# A nanobody at the surface of a PqqD family chaperone

The starting design is a 124-residue nanobody that lies across the strands and helices of its target, an HPr-rel-A system PqqD family peptide chaperone from Oxalobacteraceae. Every structure and outcome here is computed, and none is measured in an experiment.

Target sequence: MKWRAIAGGSSMRNWGDEYVVYNPLSGDSHLLGLAGGQILLKLQQAPLDSKALMEQLATDWQFDSEQDAIAQIDALLTDLGALALIERA

Starting design: EVQLVESGGGLVQPGGSLRLSCAASGFTVGDDWVSWVRQAPGKGLEWIGRIDDDGRTKYNPSLKSLVTISRDNSKNTLYLQMNSLRAEDTATYYCAKLTGKRTGGNFFYGFDYWGQGTTVTVSS

Predicted complex (target, then binder):
């Protein structure tokens, strides 16, 4: 199941290990941690599913297993979707 | 009702210092994440930093040496100390209450309540 960033994308700025995100459709601003911000950055470039995200984040993230990585990414995707920053593709 | 009221802005000469205040009501500043943000005329928002519910601060790396965020829980007030001010620090300064959740080592916060802003002008 693929996800994509909202239409027009969000403005994102990285400030150390935190991200400030502006959603131009809602007018809302968000502060995200490192993992959520990195996922959103990848989705701004192309629609991806959790396996593709795991593969692209592997050099920056430490995972105990592929199953654990996918479960963590799926939870983060659910949270980003609840913030209306991403949607199902 | 959550409210945030910024004050302390004004005209200041380059190289000067200024302390801004953010008086909060409807919530306890020590229980929440609160952030300072600024917007220069004709520019987008620039995050300055935030203080979390444990009193830990994080700053925009480009401003880190110039600003300090603190709070006085007895007055339910946040502060932004700014030093060595430059013309590019001219902006409207806002405080904002963040609402959200923390999961594992990660977090998702919205800037849900904003003050009206206080304007700082750095000019000779």
């Amino acid at each position: 199941m693929k996800w994509r960033a909202i239409a027009g994308g969000s403005s994102m700025r990285n400030w150390g290990d935190e991200y400030v995100v502006y959603n131009p459709l809602s007018g809302d601003s968000h502060l995200l941690g490192l993992a959520g911000g990195q996922i959103l950055l990848k989705l701004q470039q192309a629609p991806l599913d959790s396996k593709a995200l795991m593969e692209q984040l592997a050099t920056d993230w430490q995972f105990d297993s592929e199953q654990d990585a996918i479960a963590q990414i799926d939870a983060l995707l659910t949270d980003l979707g609840a913030l209306a920053l991403i949607e199902r593709a | 009702e959550v409210q945030l009221v910024e004050s302390g802005g004004g005209l200041v000469q380059p190289g000067g210092s200024l302390r801004l205040s953010c008086a909060a009501s409807g919530f306890t500043v020590g229980d929440d994440w609160v952030s300072w943000v600024r917007q220069a005329p004709g520019k987008g928002l620039e995050w300055i930093g935030r203080i979390d519910d444990d009193g830990r601060t994080k700053y925009n790396p480009s401003l880190k040496s110039l600003v300090t965020i603190s709070r006085d829980n007895s007055k339910n007030t946040l502060y932004l100390q700014m030093n060595s001010l430059r013309a590019e620090d001219t902006a409207t300064y806002y405080c904002a209450k963040l609402t959200g959740k923390r999961t594992g080592g990660n977090f998702f916060y919205g800037f849900d309540y904003w003050g009206q802003g206080t304007t700082v002008t750095v000019s000779s």

Numbering runs sequentially along each chain, without an antibody scheme, and all mutations are in the binder.

The binder's CDR3 loop makes backbone hydrogen bonds from Phe107, Tyr109 and Phe111 to target Gly33, Leu31 and Ser29, respectively, while its Phe108 sits in a leucine-lined pocket. In CDR2, Arg50 and Lys58 form salt bridges with target Glu18 and Asp17. Framework residues Trp47, Asn60 and Pro61 gather around target Trp15.

## CDR3 beside the helices

Is F108K+Y109I likely to reinforce the interaction? Binder Phe108 touches target Leu32, Gly36, Leu76, Asp79, Leu80 and Leu83, while Tyr109 pairs with the target backbone at Leu31. No, the interaction is likely undermined. The candidate cannot be placed reliably. Putting a charge among leucines is a plausible cost, though either mutation could be responsible.

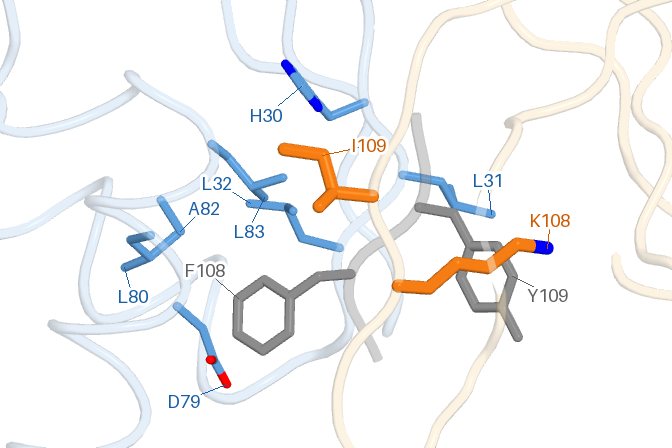
F108K+Y109I is laid onto the earlier pose near target Leu31, Leu32 and Leu83, with old side chains gray, new ones orange and target residues blue. Dashes in these pictures mark polar contacts in a single prediction; the discussion ignores those that don't recur across predictions.

How does R50K+F108R fare against the starting design? It changes both the arginine paired with target Glu18 and the phenylalanine in the pocket. It is predicted to fare worse, and its position on the target is uncertain. A charge may again suit the pocket poorly, but the change at binder position 50 could also contribute.

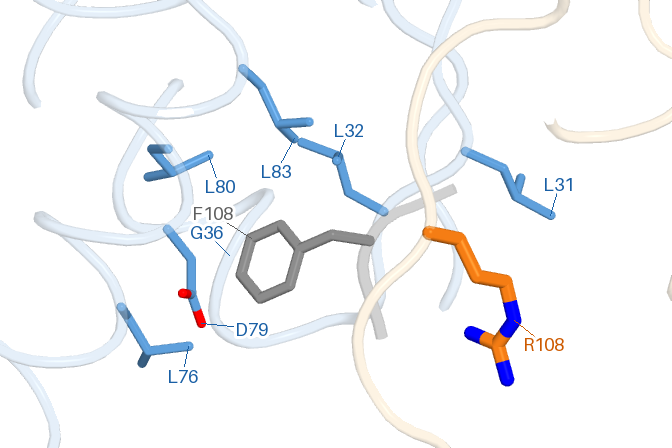
F108R is overlaid on the earlier pose among target Leu32, Leu76, Leu80 and Leu83.

What impact does N106M have on binding? Binder Asn106 rests against target Ala35 and Leu76. The predicted impact is negative. Methionine is longer and lacks asparagine's polar amide, but without a dependable structure the cause remains open.

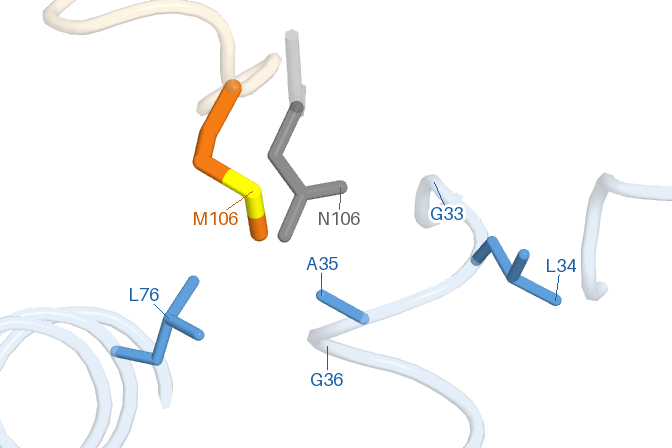
N106M is overlaid on the earlier pose near target Ala35, Gly36 and Leu76.

Is Y109T bad news for binding? Binder Tyr109 holds target Leu31 through a backbone hydrogen bond. Yes, the prediction is bad news, and no trustworthy placement emerges. Threonine could make the same backbone bond, so that contact does not explain the loss.

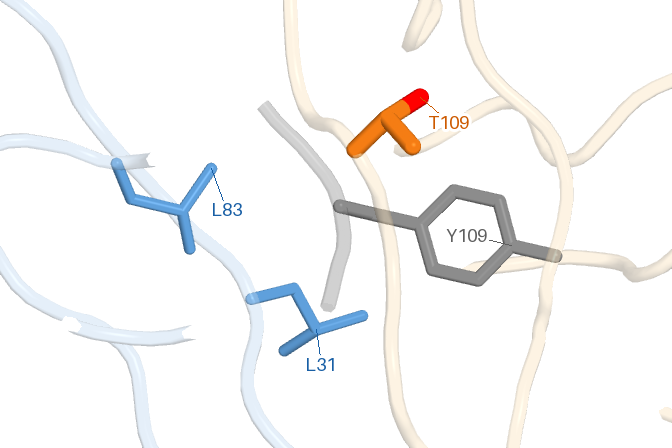
Y109T is overlaid on the earlier pose beside target Leu31 and Leu83.

Is T103Y expected to increase affinity? Binder Thr103 only grazes target Asp79. No, essentially no change is expected, and the starting design remains the current lead. Tyrosine lies against target Ala75, Leu76 and Asp79, hydrogen bonding to Asp79 and to the backbone of the other two. These added contacts bring no clear benefit here.

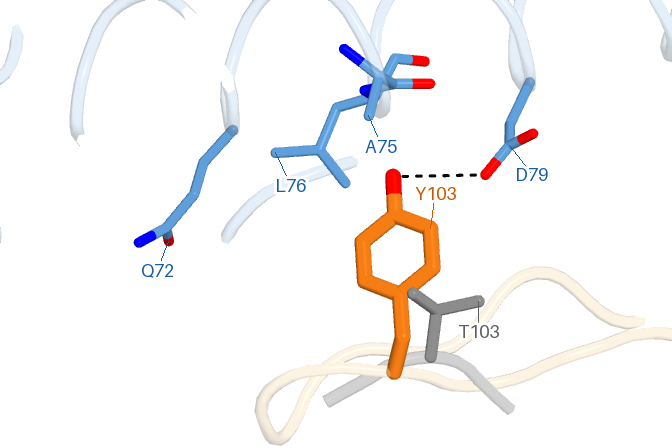
T103Y is shown with target Gln72, Ala75, Leu76 and Asp79.

## The strand edge and the neighboring pocket

Is G110T likely to reinforce the interaction? Binder Gly110 scarcely reaches target Ser29 and His30. Yes, a large gain is predicted, and this candidate becomes the current lead. Thr110 packs against target Asp28 and His30 and hydrogen bonds to the histidine. Elsewhere, binder Thr103 gains a hydrogen bond to target Asp79. Threonine probably fills a small polar vacancy, and its branched side chain may also steady the extended backbone.

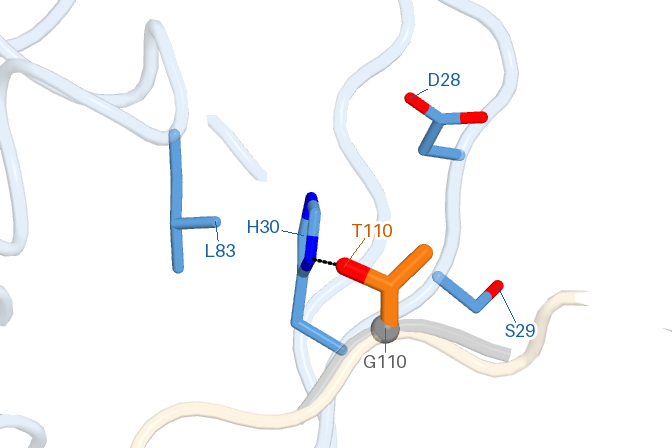
G110T is shown with target Asp28, Ser29 and His30.

How does F108L fare against the current lead? The phenylalanine spans the target's pocket, from Leu32 and Gly36 to Leu80 and Leu83. The candidate is predicted to fare about equally and is not kept. Leucine retains target Leu32, Asp79, Leu80 and Leu83 but loses Gly36 and Leu76. The pocket appears to accept a hydrophobic side chain without an aromatic ring.

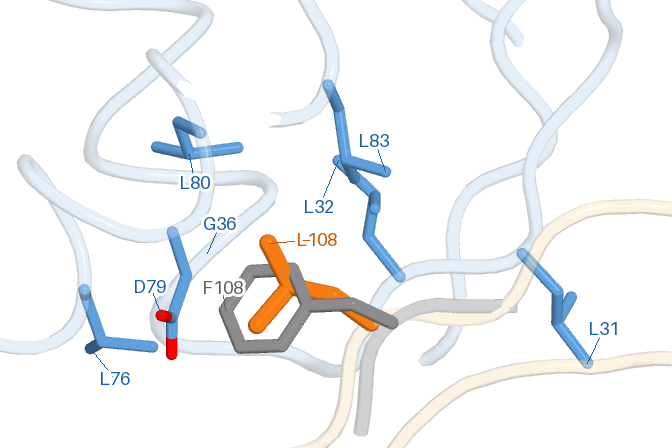
F108L is shown among target Leu32, Leu76, Leu80 and Leu83.

How would you describe the impact of F111D? Binder Phe111 covers target Val20, Ser29, His30 and Leu31. Strongly negative, most likely. Aspartate keeps only the packing and backbone bond with target Ser29, and binder Leu98 loses touch with target Leu31. A carboxylate is probably costly to shield from water beside this hydrophobic patch.

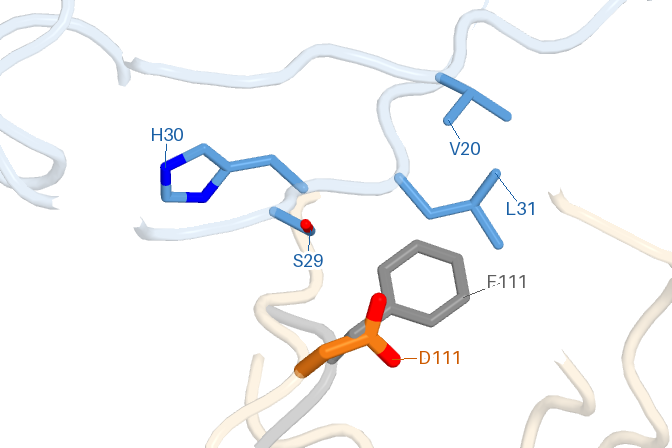
F111D is shown with target Val20, Ser29, His30 and Leu31.

Is F111L, which replaces the same ring over the same patch, bad news for binding? No, it is predicted to be neither good nor bad, so the current lead stands. Leucine also keeps only target Ser29, giving up the same contacts as aspartate. Lost packing therefore cannot by itself explain the aspartate result, which points toward charge or polarity as the problem.

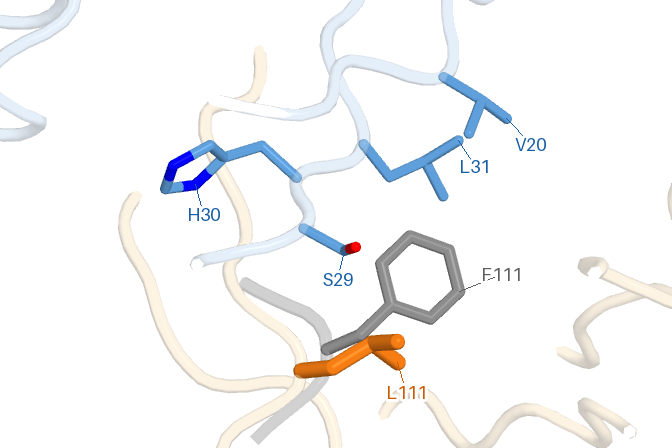
F111L is shown with target Val20, Ser29, His30 and Leu31.

Should T110Y raise affinity? Binder Thr110 touches target Asp28 and hydrogen bonds to His30. No, a large decrease is expected. Tyrosine still leans on the histidine but loses both the hydrogen bond and the aspartate contact. Its hydroxyl sits much farther from the backbone, probably too far to stand in for threonine's.

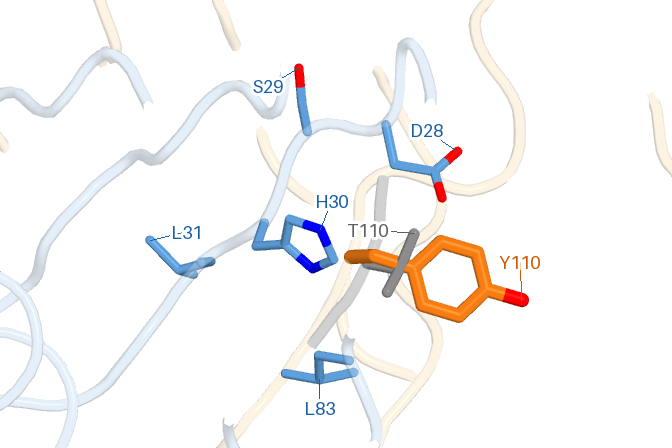
T110Y is shown with target Asp28, His30 and Leu83.

## Around target Leu31 and the interface rim

Is the interaction likely to be strengthened by L98W+F108L? Binder Leu98 touches target Leu31, and binder Phe108 fills the pocket. No, it is likely to be greatly weakened. Trp98 reaches target Ser29, His30 and Leu31, while the framework loses contacts with target Trp15 and Gly16. Because F108L alone is neutral in this design, suspicion falls on the tryptophan, whose bulk may shift how the binder sits.

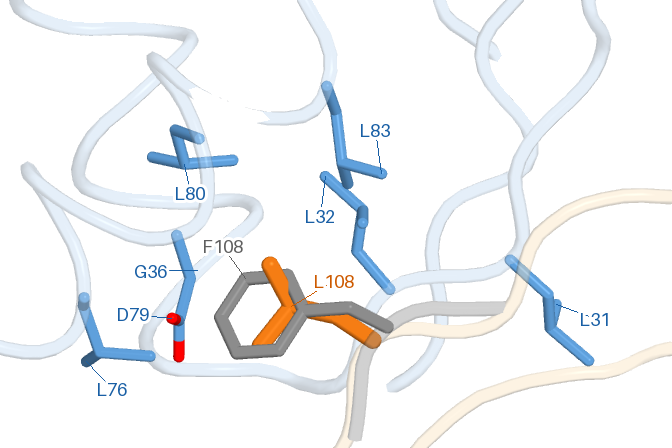
The F108L half of the pair is shown among target Leu32, Leu76, Leu80 and Leu83.

How does K58L+F111S compare with the current lead? Binder Lys58 forms a salt bridge with target Asp17 and touches Glu18, while binder Phe111 covers the patch around target Leu31. It is predicted to fare far worse, with no reliable arrangement of the complex. Removing a charge pair and making position 111 polar could both hurt, and their shares cannot be separated.

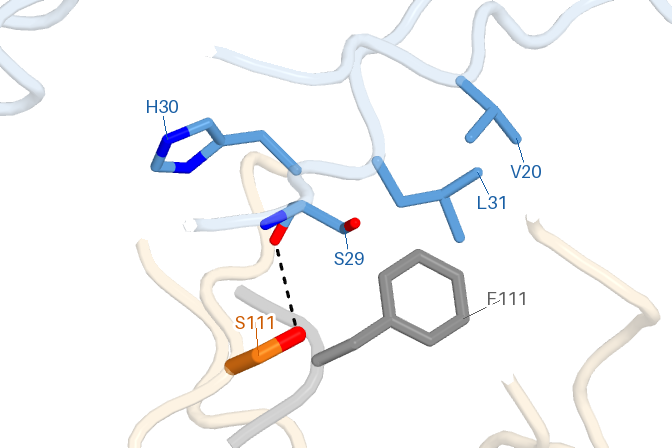
F111S is shown with target Val20, Ser29, His30 and Leu31.

What is the impact of L98N, at the binder leucine that rests on target Leu31? Very negative, according to the prediction. Asparagine hardly reaches that residue, and binder Thr110 loses its contact with target Asp28. Together with the tryptophan candidate, this suggests that position 98 needs a medium-sized hydrophobic side chain.

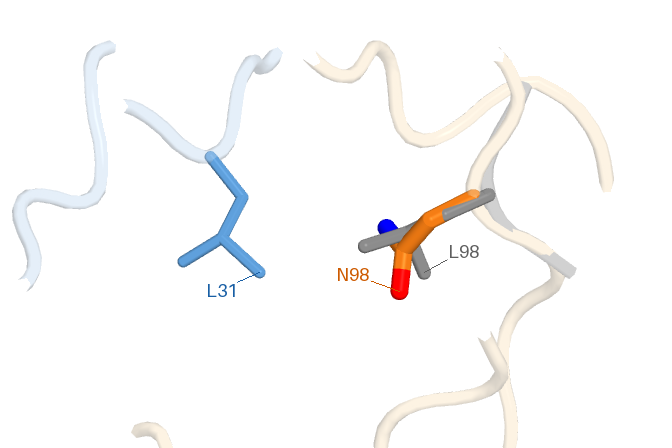
L98N is shown beside target Leu31.

Is G105D bad news for binding? Binder Gly105 has no lasting contact with the target. No, it is predicted to be good news, and G105D joins G110T in the current lead. Aspartate makes no lasting contact either, and a few contacts elsewhere disappear, so the interface does not explain the gain. An effect on loop shape is one possibility.

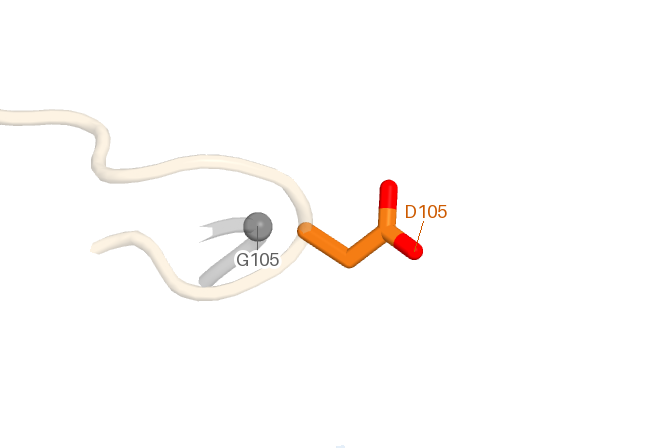
G105D is shown with no target residue close enough to draw.

## CDR3 from target His30 to Asp79

Is T110L expected to increase affinity? Binder Thr110 packs against target Asp28 and His30, with a hydrogen bond to the latter. No, a decrease is expected. Leucine touches both residues but cannot supply the bond. Since glycine and tyrosine also lack it, a hydroxyl close to the backbone seems to matter.

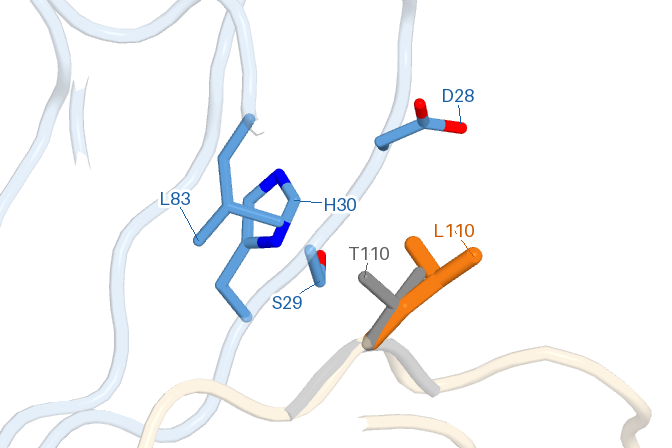
T110L is shown with target Asp28, Ser29 and His30.

Is F107T+F108R likely to reinforce the interaction? Binder Phe107 lies over target Glu18, Leu31, Leu32 and Gly33, next to the pocket occupied by binder Phe108. No, the interaction is likely to be badly undermined. Thr107 keeps only target Leu32 and the backbone bond to Gly33. Arg108 abandons the leucines for a salt bridge with target Asp79, while binder Lys101 loses its own. Exchanging one salt bridge for another probably does little to repay the lost hydrophobic packing.

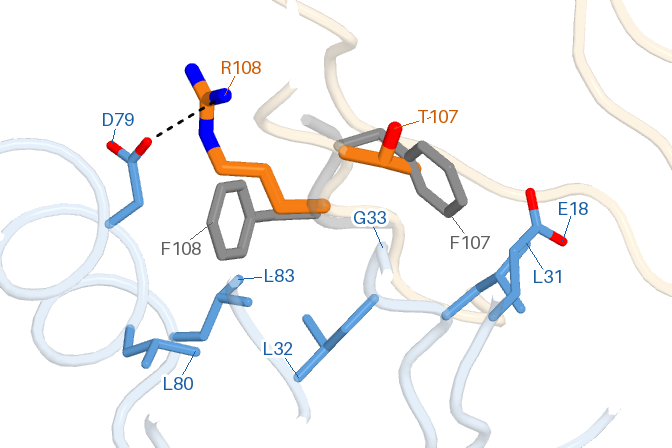
F107T+F108R is shown with target Glu18, Leu31, Leu32, Gly33 and Asp79.

How does K101V+T110R fare against the current lead? Binder Lys101 pairs with target Asp79, and binder Thr110 hydrogen bonds to target His30. It fares far worse in the prediction. Valine only brushes the aspartate, and arginine rests on target Asp28 and His30 without the hydrogen bond. Both lost polar interactions may contribute.

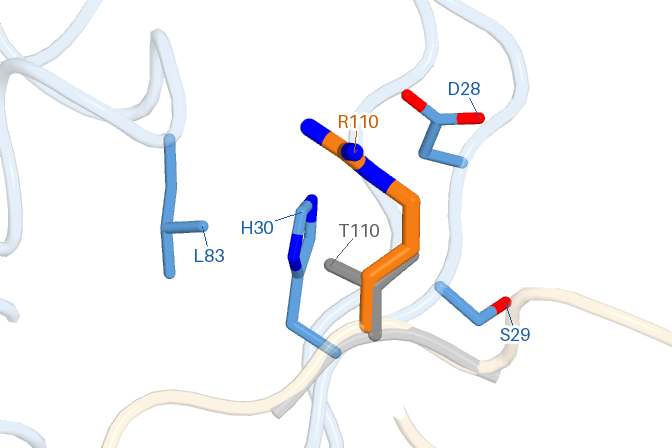
T110R is shown with target Asp28, Ser29 and His30.

How would you describe the impact of T103Y+F108L? In the current lead, Thr103 has no steady partner on the target, and Phe108 occupies the pocket. Positive, most likely, and both mutations are carried forward. Tyr103 lies along target Ala75, Leu76 and Asp79 and hydrogen bonds to Asp79. Leu108 touches the pocket leucines, now including target Leu76, while binder Asn106 trades that residue for target Ala35 and Trp61. Each mutation is neutral alone in an earlier design, so the gain may depend on their pairing or on the mutations already present.

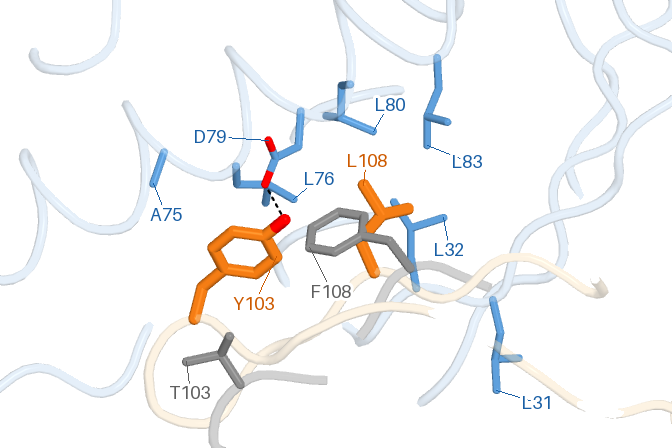
T103Y+F108L is shown with target Leu32, Ala75, Leu76, Asp79 and Leu83.

Is Y103F bad news for binding? Binder Tyr103 sets its ring against the target helix and hydrogen bonds to Asp79 there. Yes, weaker binding is predicted, and the tyrosine stays. Phenylalanine touches only target Leu76, and binder Leu108 loses target Leu80. The two side chains differ only by a hydroxyl, which probably anchors the ring.

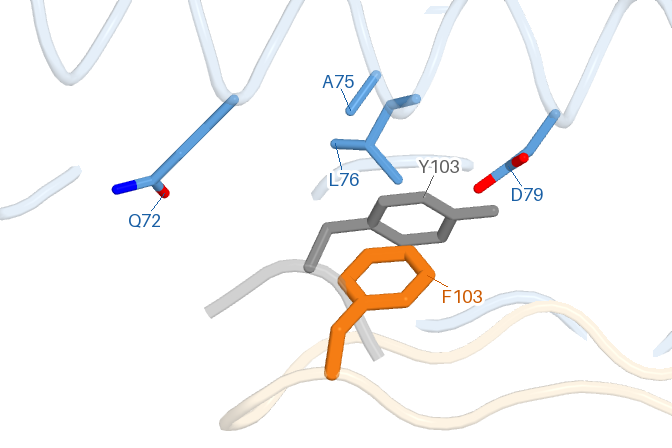
Y103F is shown with target Gln72, Ala75, Leu76 and Asp79.

## The whole interface

The best design overall carries T103Y+G105D+F108L+G110T. It is predicted to bind far better than the starting design, and its interface is modelled with confidence.

Final design: EVQLVESGGGLVQPGGSLRLSCAASGFTVGDDWVSWVRQAPGKGLEWIGRIDDDGRTKYNPSLKSLVTISRDNSKNTLYLQMNSLRAEDTATYYCAKLTGKRYGDNFLYTFDYWGQGTTVTVSS

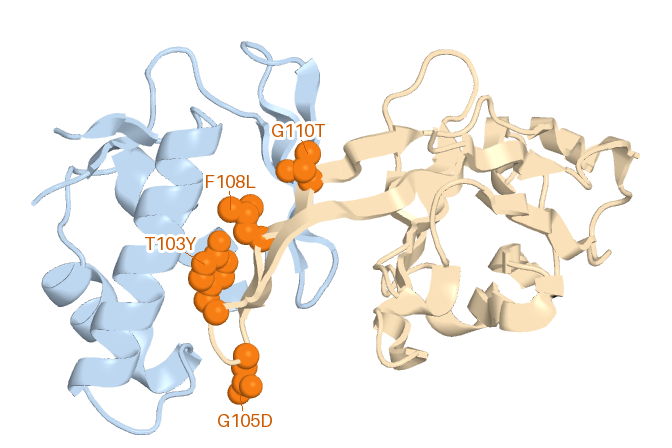
The final complex is shown with the target pale blue, the binder pale orange and the side chains that differ from the start as orange spheres.

The predictions favor a CDR3 that pairs its backbone with the target from Ser29 to Gly33 and surrounds that pairing with hydrophobic side chains. Phenylalanine or leucine serves at binder positions 108 and 111, and leucine at 98. The best design also retains Phe107 and the salt bridges from Arg50, Lys58 and Lys101, although no candidate changes any of these alone.

Among polar residues, the predictions favor threonine at 110 for target His30 and, in the final setting, tyrosine at 103 for target Asp79. Aspartate at 105 is preferred to glycine for reasons the contacts do not reveal. They argue against charge at 108 or 111, a bulky or polar residue at 98, larger side chains at 110, methionine at 106 and threonine at 109.